# Tuning a nanobody against a cupin domain protein

The starting design was a nanobody (VHH) of 117 residues, modelled against a cupin domain protein from Cytophagales. All structures and outcomes here reflect how a structure prediction model saw the interface, and none was measured in a laboratory.

Target sequence: MKETDKSQPAGTPRNEHMHTTDLTALAQELKGEENWQKTGRGSRTVLKSETLRIVLNVMRAGSEIKPHQAPGPISVQVLQGRIKFITGAGAVELTNGKLLTLQAHMRHSVEAIEESTFLLTVSPLPSKA

Starting nanobody: EVQLVESGGGLVQPGGSLRLSCVGSGRIFDYAIRGWYRQAPGQEPEFLARIIGFDITEYADSVKGRFTISRDLAKSTVYLQMDYLKPEDTAVYYCNAYNYLDKKNAWGQGTQVTVSS

Backbone model:
């Protein structure tokens, strides 16, 4: 098997245990969809399992995601633009290259200061006893 | 609901010191415990000190240099160290917390500080 040969033709090997997504291309696709036109927002679940969820989000300048919470700890990585991430305890602005983490069940909202793309990762916690 | 409980008040002689504590409980993670105010009978509440964001502090001119605000995030507690106390510092001292999502204030019941000979 010669899969380590750098002259291998184009195309990454595929299997059900490994997936790739071009986040830049996906963000452009979302901005062409009806939800973008209607709400100024778009999202796509990139991965969803019992232990890991990854969602790409796009937001038009001035749009918001109203207060909500996630079923586990999250990370928010801004890929382009500028968002304001708001919790009850305060707010921060995130731009490209910034990563935020938040504990499970903390209520939060998001406002897009500029047209923005960000990657949400969630590690869902088991149901509470 | 969020609950704030102040403690550490009491009677102290002029020039003395007191340390006030404000302990948050309940849904305290939905709030920022921000600072301290005081109110003497018949007067409007007076801002004293607060912590903004990570470690930015603000003080009213009347207490700058004498009062120090600090916090212990692990204990959901905010402190006010008061030094060189004067009779005019006599008041009920309140701590404040704010919820930035709902834009709501929460207040404790207050603790009495009396500075008298």
């Amino acid at each position: 098997m010669k899969e380590t040969d750098k002259s291998q033709p184009a195309g990454t090997p595929r299997n059900e245990h490994m997936h790739t997504t071009d986040l830049t291309a996906l963000a452009q696709e979302l901005k062409g969809e009806e939800n973008w036109q209607k709400t100024g927002r778009g999202s796509r679940t990139v991965l969803k399992s019992e232990t890991l969820r990854i969602v790409l989000n796009v937001m038009r300048a001035g749009s918001e995601i109203k207060p909500h919470q996630a079923p586990g700890p999250i990370s928010v990585q801004v890929l382009q633009g500028r968002i304001k991430f708001i919790t009850g305890a305060g707010a921060v602005e995130l731009t490209n290259g910034k990563l935020l983490t938040l504990q499970a069940h903390m209520r939060h909202s998001v406002e897009a200061i500029e047209e923005s793309t960000f990657l949400l990762t969630v590690s869902p916690l088991p149901s509470k006893a | 609901e969020v609950q704030l409980v102040e403690s550490g008040g009491g009677l102290v002689q002029p020039g003395g010191s007191l340390r006030l504590s404000c302990v948050g409980s309940g849904r305290i993670f939905d709030y920022a415990i921000r600072g301290w105010y005081r109110q003497a009978p018949g007067q409007e509440p007076e801002f004293l000190a607060r912590i903004i964001g990570f470690d930015i502090t603000e003080y009213a001119d009347s207490v700058k240099g004498r009062f120090t605000i600090s916090r212990d995030l692990a204990k959901s507690t905010v402190y006010l160290q008061m030094d060189y106390l004067k009779p005019e510092d006599t008041a009920v001292y309140y701590c404040n917390a704010y919820n930035y999502l709902d834009k709501k204030n929460a207040w404790g019941q207050g603790t009495q500080v009396t500075v008298s000979s």

Residues are numbered sequentially along each chain, not by an antibody scheme. The nanobody leaned mainly on CDR3, its third binding loop. Tyr100 lay against target Gly88, Ala89 and Gly90, and its backbone hydrogen-bonded to that of Gly88. Leu101 nestled among target Pro67, Ile86, Thr87, Gly88, Arg107, His108 and Ser109, while Asp102 formed a salt bridge with Arg107. From CDR1, Ala32 touched target Ala89.

Each variant was built from the working design, the best so far, and compared with it. All substitutions were in the nanobody.

## Asp30Gln and Glu58Asp

Asp30 in CDR1 grazed target Gly88 and Ala89, while Glu58 in CDR2 had no lasting contact. The variant came out behind in the prediction and was dropped. It had no reliable pose, so the contacts could not show which substitution was responsible.

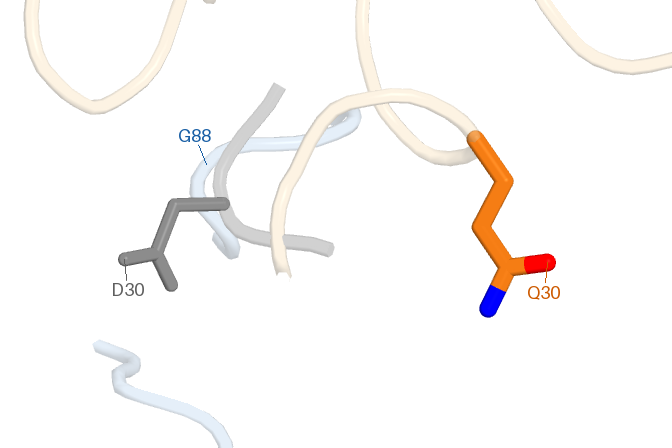
Asp30Gln near target Gly88, overlaid on the earlier pose, with the old side chain gray, the new one orange and target residues blue. These views use one predicted model apiece and draw its polar contacts as dashes; the text goes by what most predictions agree on, which may be fewer bonds.

## Phe29Leu and Tyr100Arg

Phe29 in CDR1 brushed target Ala89 and Met106, and Tyr100 covered Gly88 to Gly90. The predicted effect was strongly negative, and the model could not place the nanobody with confidence. A flexible, charged arginine may be a poor substitute for a flat ring on this stretch, though Leu29 could also have contributed.

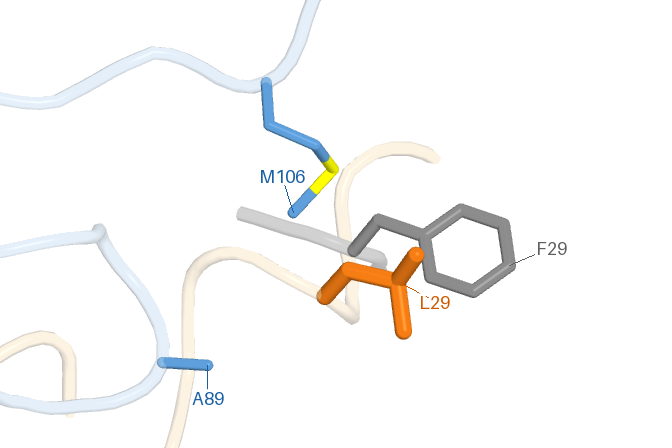
Phe29Leu beside target Ala89 and Met106, overlaid on the earlier pose.

## Leu101Phe and Asp102Thr

Leu101 sat between target segments 86–88 and 107–109, and Asp102 paired with Arg107. This variant was inferior by the score. No dependable pose emerged. Threonine cannot form a salt bridge and phenylalanine needs more room than leucine, so either could have mattered.

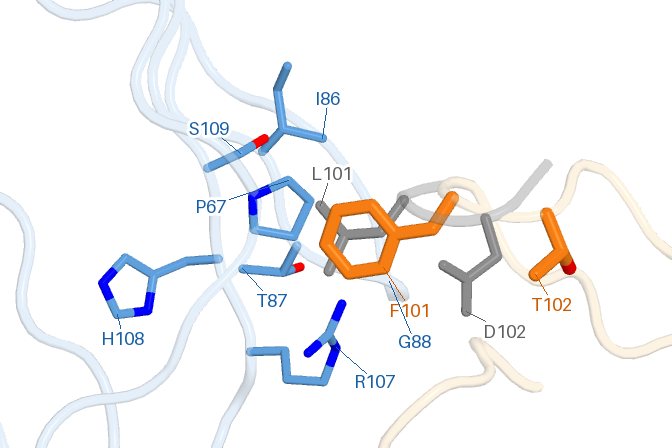
Leu101Phe and Asp102Thr with target Pro67, Ile86 to Gly88 and Arg107 to Ser109.

## Ala32Gly and Gly53Leu

Ala32 rested on target Ala89, whereas Gly53 in CDR2 made no consistent contact. The pair was predicted to bind more tightly and became the working design.

Gly32 now made a backbone hydrogen bond with target Gly88, and Leu53 lay against Ala89 and Gly90. Elsewhere, nanobody Ile33 reached Ala89, Phe54 reached Val92 and Tyr100 reached Ile86, although Leu101 lost its packing on Thr87. Removing a methyl group probably let the backbones approach, while leucine added nonpolar cover. This comparison could not divide the credit.

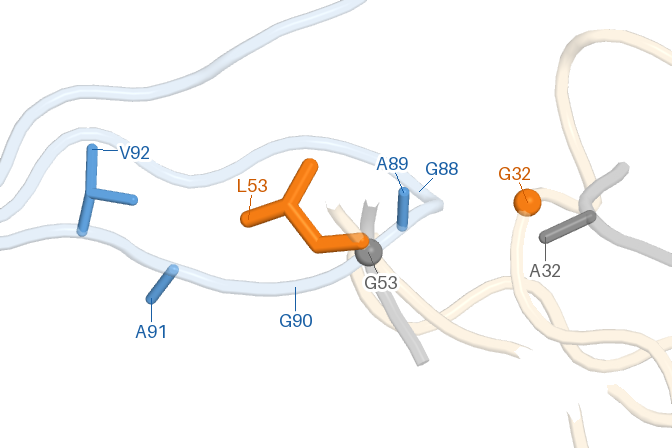
Gly53Leu and Ala32Gly along target Gly88 to Val92, with the old binder laid onto the new pose.

## Asp30Gln

In the new working design, Asp30 only skimmed target Gly88 and Arg107. Glutamine came out ahead in the prediction and was kept.

Gln30 hydrogen-bonded to the backbone of target His105 and Arg107 and packed against Arg107, and Leu101 regained its packing on Thr87. Glutamine is longer than aspartate and can donate hydrogen bonds, which plausibly suited this loop. Its earlier poor showing may have reflected the accompanying Glu58Asp or the absence of Gly32 and Leu53.

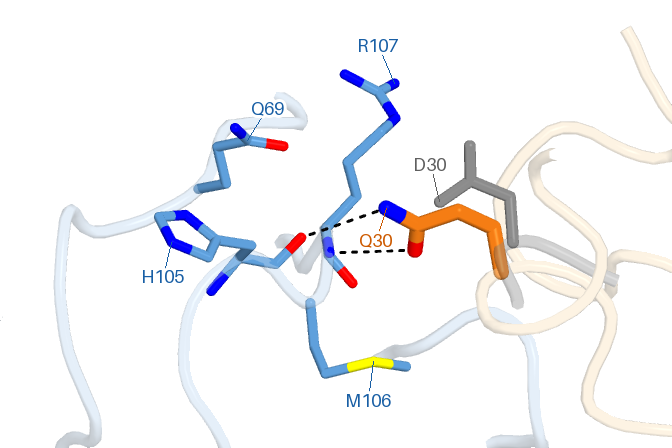
Asp30Gln with target Gln69, His105, Met106 and Arg107.

## Arg27Tyr

Arg27 in CDR1 sat close to target Arg107, putting two positive charges together. The predicted effect of tyrosine was negative, and Arg27 stayed.

Tyr27 packed against target Arg107 and hydrogen-bonded to its backbone. Nanobody Tyr31 touched Met106, and both Tyr31 and Leu53 gained backbone hydrogen bonds with Ala89. However, Gln30 lost both of its hydrogen bonds and Phe29 left Met106. The new contacts apparently did not make up for those they displaced.

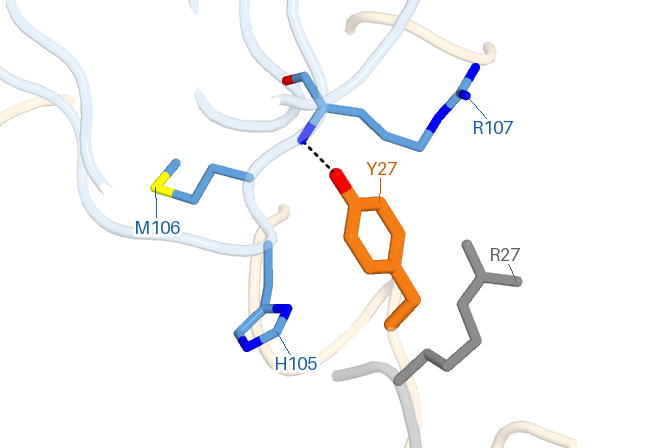
Arg27Tyr beside target His105, Met106 and Arg107.

## Gly32Val and Tyr100Asn

Gly32 and Tyr100 each made a backbone hydrogen bond with target Gly88, and Tyr100 also packed against Ile86, Gly88 and Gly90. The variant fell far behind in the prediction and yielded no trustworthy pose. Branched valine may have crowded the backbones, and small, polar asparagine may have covered too little surface.

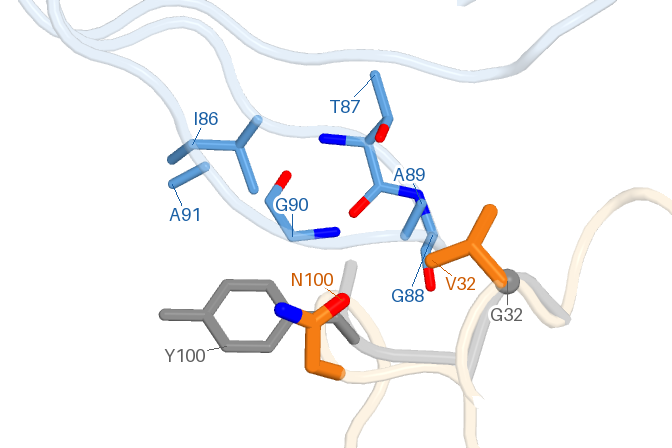
Tyr100Asn and Gly32Val along target Ile86 to Ala91, overlaid on the earlier pose.

## Arg27Asp and Tyr100Gln

Arg27 still faced target Arg107, and Tyr100 spanned Ile86, Gly88 and Gly90. Binding was predicted to be weaker, so neither substitution was retained.

Despite its opposite charge, Asp27 found no stable contact with Arg107 or any other target residue. Gln100 kept the hydrogen bond with Gly88 but packed only against Gly90. Nanobody Ile33 left Ala89, and Leu101 lost a backbone hydrogen bond that it had been making with Thr87. The tyrosine ring may help seat its neighbours, although Asp27 could share the blame.

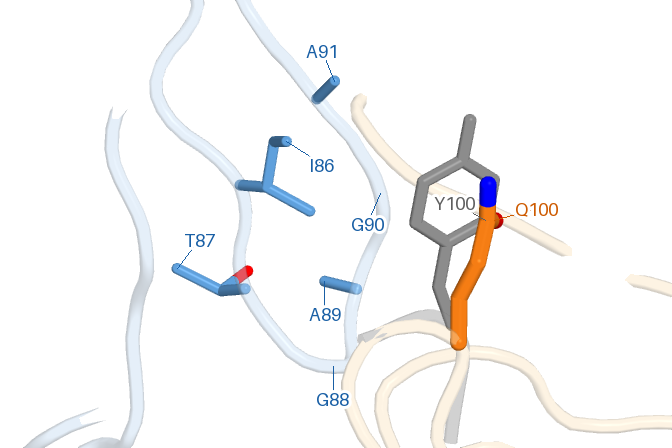
Tyr100Gln along target Ile86 to Ala91.

## Phe29Ile and Leu53Ile

Phe29 lay against target Met106, and Leu53 at this stage touched only Ala89. The variant was superior by the score and became the working design.

Ile29 preserved the Met106 contact, while Ile53 reached both Ala89 and Gly90. Compact, branched isoleucine may have fitted these surfaces more snugly, but the contacts changed little and neither substitution was tested alone.

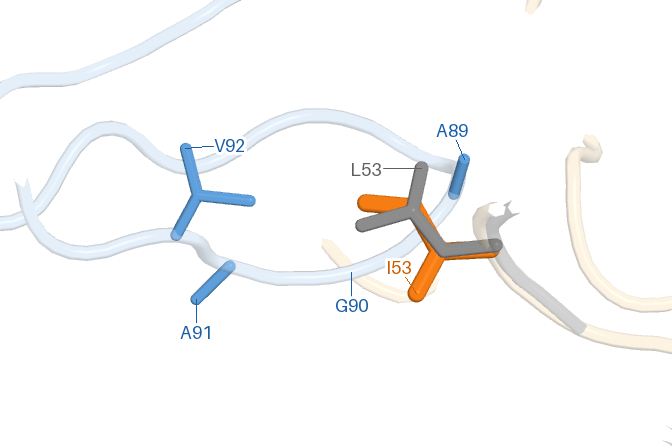
Leu53Ile against target Ala89, Gly90, Ala91 and Val92.

## Ile29Leu and Leu101Trp

Ile29 touched target Met106. Leu101 packed against Pro67, Ile86, Thr87, Arg107 and His108 and hydrogen-bonded through its backbone to Thr87. The variant was predicted to bind much more weakly, and its pose was uncertain. Tryptophan was probably too large for this niche, though an effect of Leu29 could not be excluded.

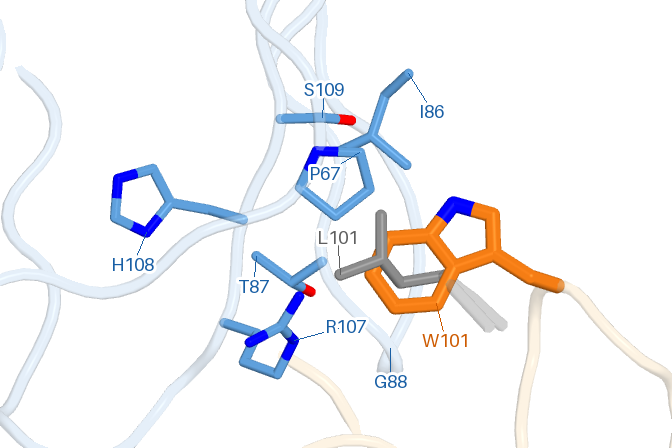
Leu101Trp among target Pro67, Ile86 to Gly88 and Arg107 to Ser109.

## Tyr100Leu and Leu101Phe

These CDR3 neighbours made backbone hydrogen bonds with target Gly88 and Thr87, respectively, and both touched Ile86. Replacing them left the variant far behind in the prediction, without a credible pose. Both positions remained hydrophobic, which suggests that shape mattered as well as nonpolar character.

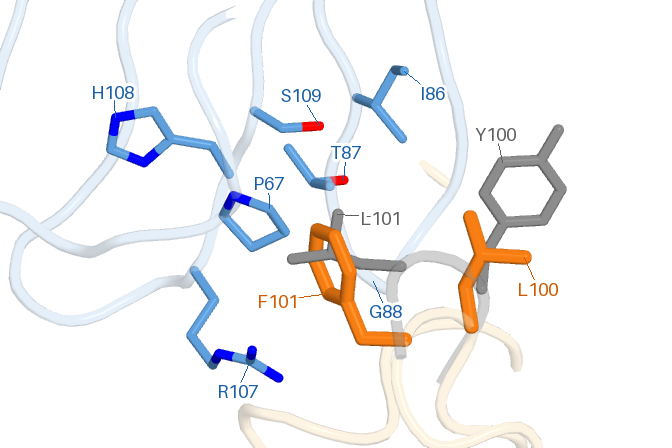
Leu101Phe and Tyr100Leu with target Pro67, Ile86 to Gly88 and Arg107 to Ser109.

## Leu101Pro

Leu101 supplied both side-chain packing, from target Pro67 to His108, and the backbone hydrogen bond with Thr87. Proline had a large negative predicted effect, and the model settled on no convincing pose. Proline lacks a backbone NH, restricts the loop and has little reach, so it could have disrupted both roles.

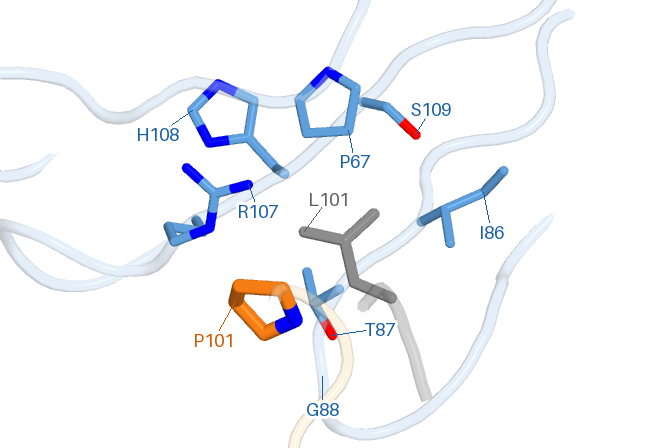
Leu101Pro among target Pro67, Ile86 to Gly88 and Arg107 to Ser109, overlaid on the earlier pose.

## Ile33Arg

Ile33 in CDR1 rested against target Ala89. By the score, arginine was greatly inferior. Arg33 made no persistent contact with the target, probably because a long, charged side chain had little to gain beside alanine's methyl group.

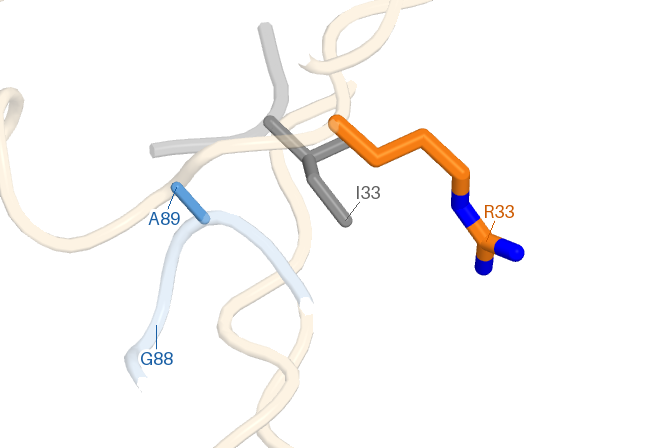
Ile33Arg near target Gly88 and Ala89.

## Phe54Gly

Phe54 in CDR2 covered Val92 on a target strand. The glycine variant was predicted to bind more weakly. Gly54 had no regular contact with the target, so the likely cost was the lost hydrophobic packing, perhaps together with a looser loop.

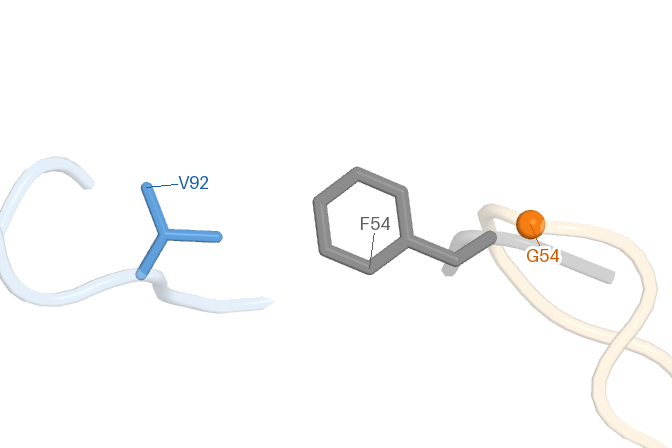
Phe54Gly beside target Val92.

## Gly32Ala

Gly32 was hydrogen-bonded, backbone to backbone, with target Gly88. Restoring the original alanine put the variant far behind in the prediction.

Ala32 packed against target Ala89 but lost the hydrogen bond, and Gln30 lost its contacts with His105 and Arg107. A single methyl group apparently held CDR1 away from its close fit. This variant isolated the value of Gly32 in the working design.

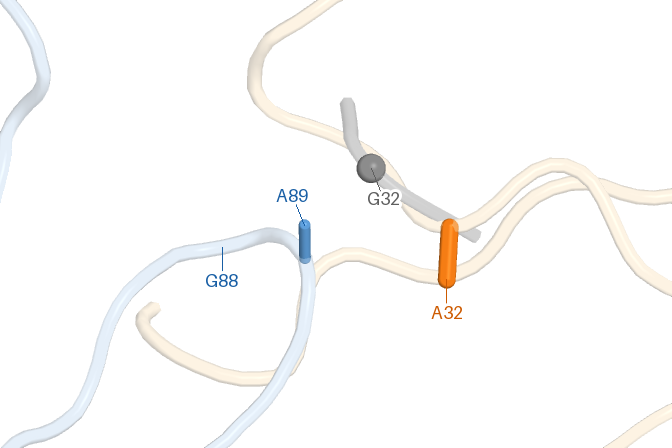
Gly32Ala next to target Gly88 and Ala89.

## The final design

The best design overall was the variant that introduced the two isoleucines. Relative to the start, it carried Phe29Ile, Asp30Gln, Ala32Gly and Gly53Ile. It came out far ahead of the starting nanobody, and its interface was predicted with confidence.

Final nanobody: EVQLVESGGGLVQPGGSLRLSCVGSGRIIQYGIRGWYRQAPGQEPEFLARIIIFDITEYADSVKGRFTISRDLAKSTVYLQMDYLKPEDTAVYYCNAYNYLDKKNAWGQGTQVTVSS

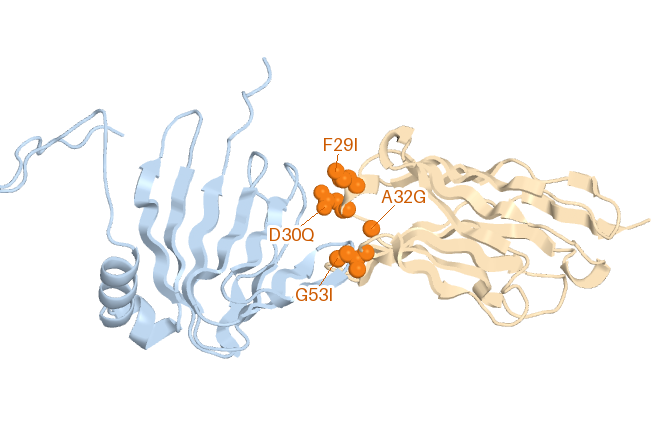
The final complex, with the target pale blue, the binder pale orange and side chains that differ from the start shown as orange spheres.

## What this target wants from a binder

The predictions favored a close backbone fit to target Thr87 and Gly88, made by nanobody Gly32, Tyr100 and Leu101. Position 32 did best with no side chain, and position 101 with leucine in the niche formed by Pro67, Ile86, Arg107 and His108. Position 100 did best with tyrosine, although its replacements were always tested alongside another substitution.

Around this core, they favored nonpolar side chains on nonpolar patches: Ile33 and Ile53 at target Ala89, Phe54 at Val92 and Ile29 at Met106. Near target Arg107, the preferred arrangement had Gln30 hydrogen-bonding to the loop backbone and Asp102 supplying a salt bridge.

The predictions argued against even a methyl group at position 32, arginine at 33, glycine at 54, and proline or aromatic rings at 101, though the rings were tried only in pairs of substitutions. Neither variant that removed the like charge at Arg27 helped, so an apparent flaw should be weighed against the contacts its repair might disturb.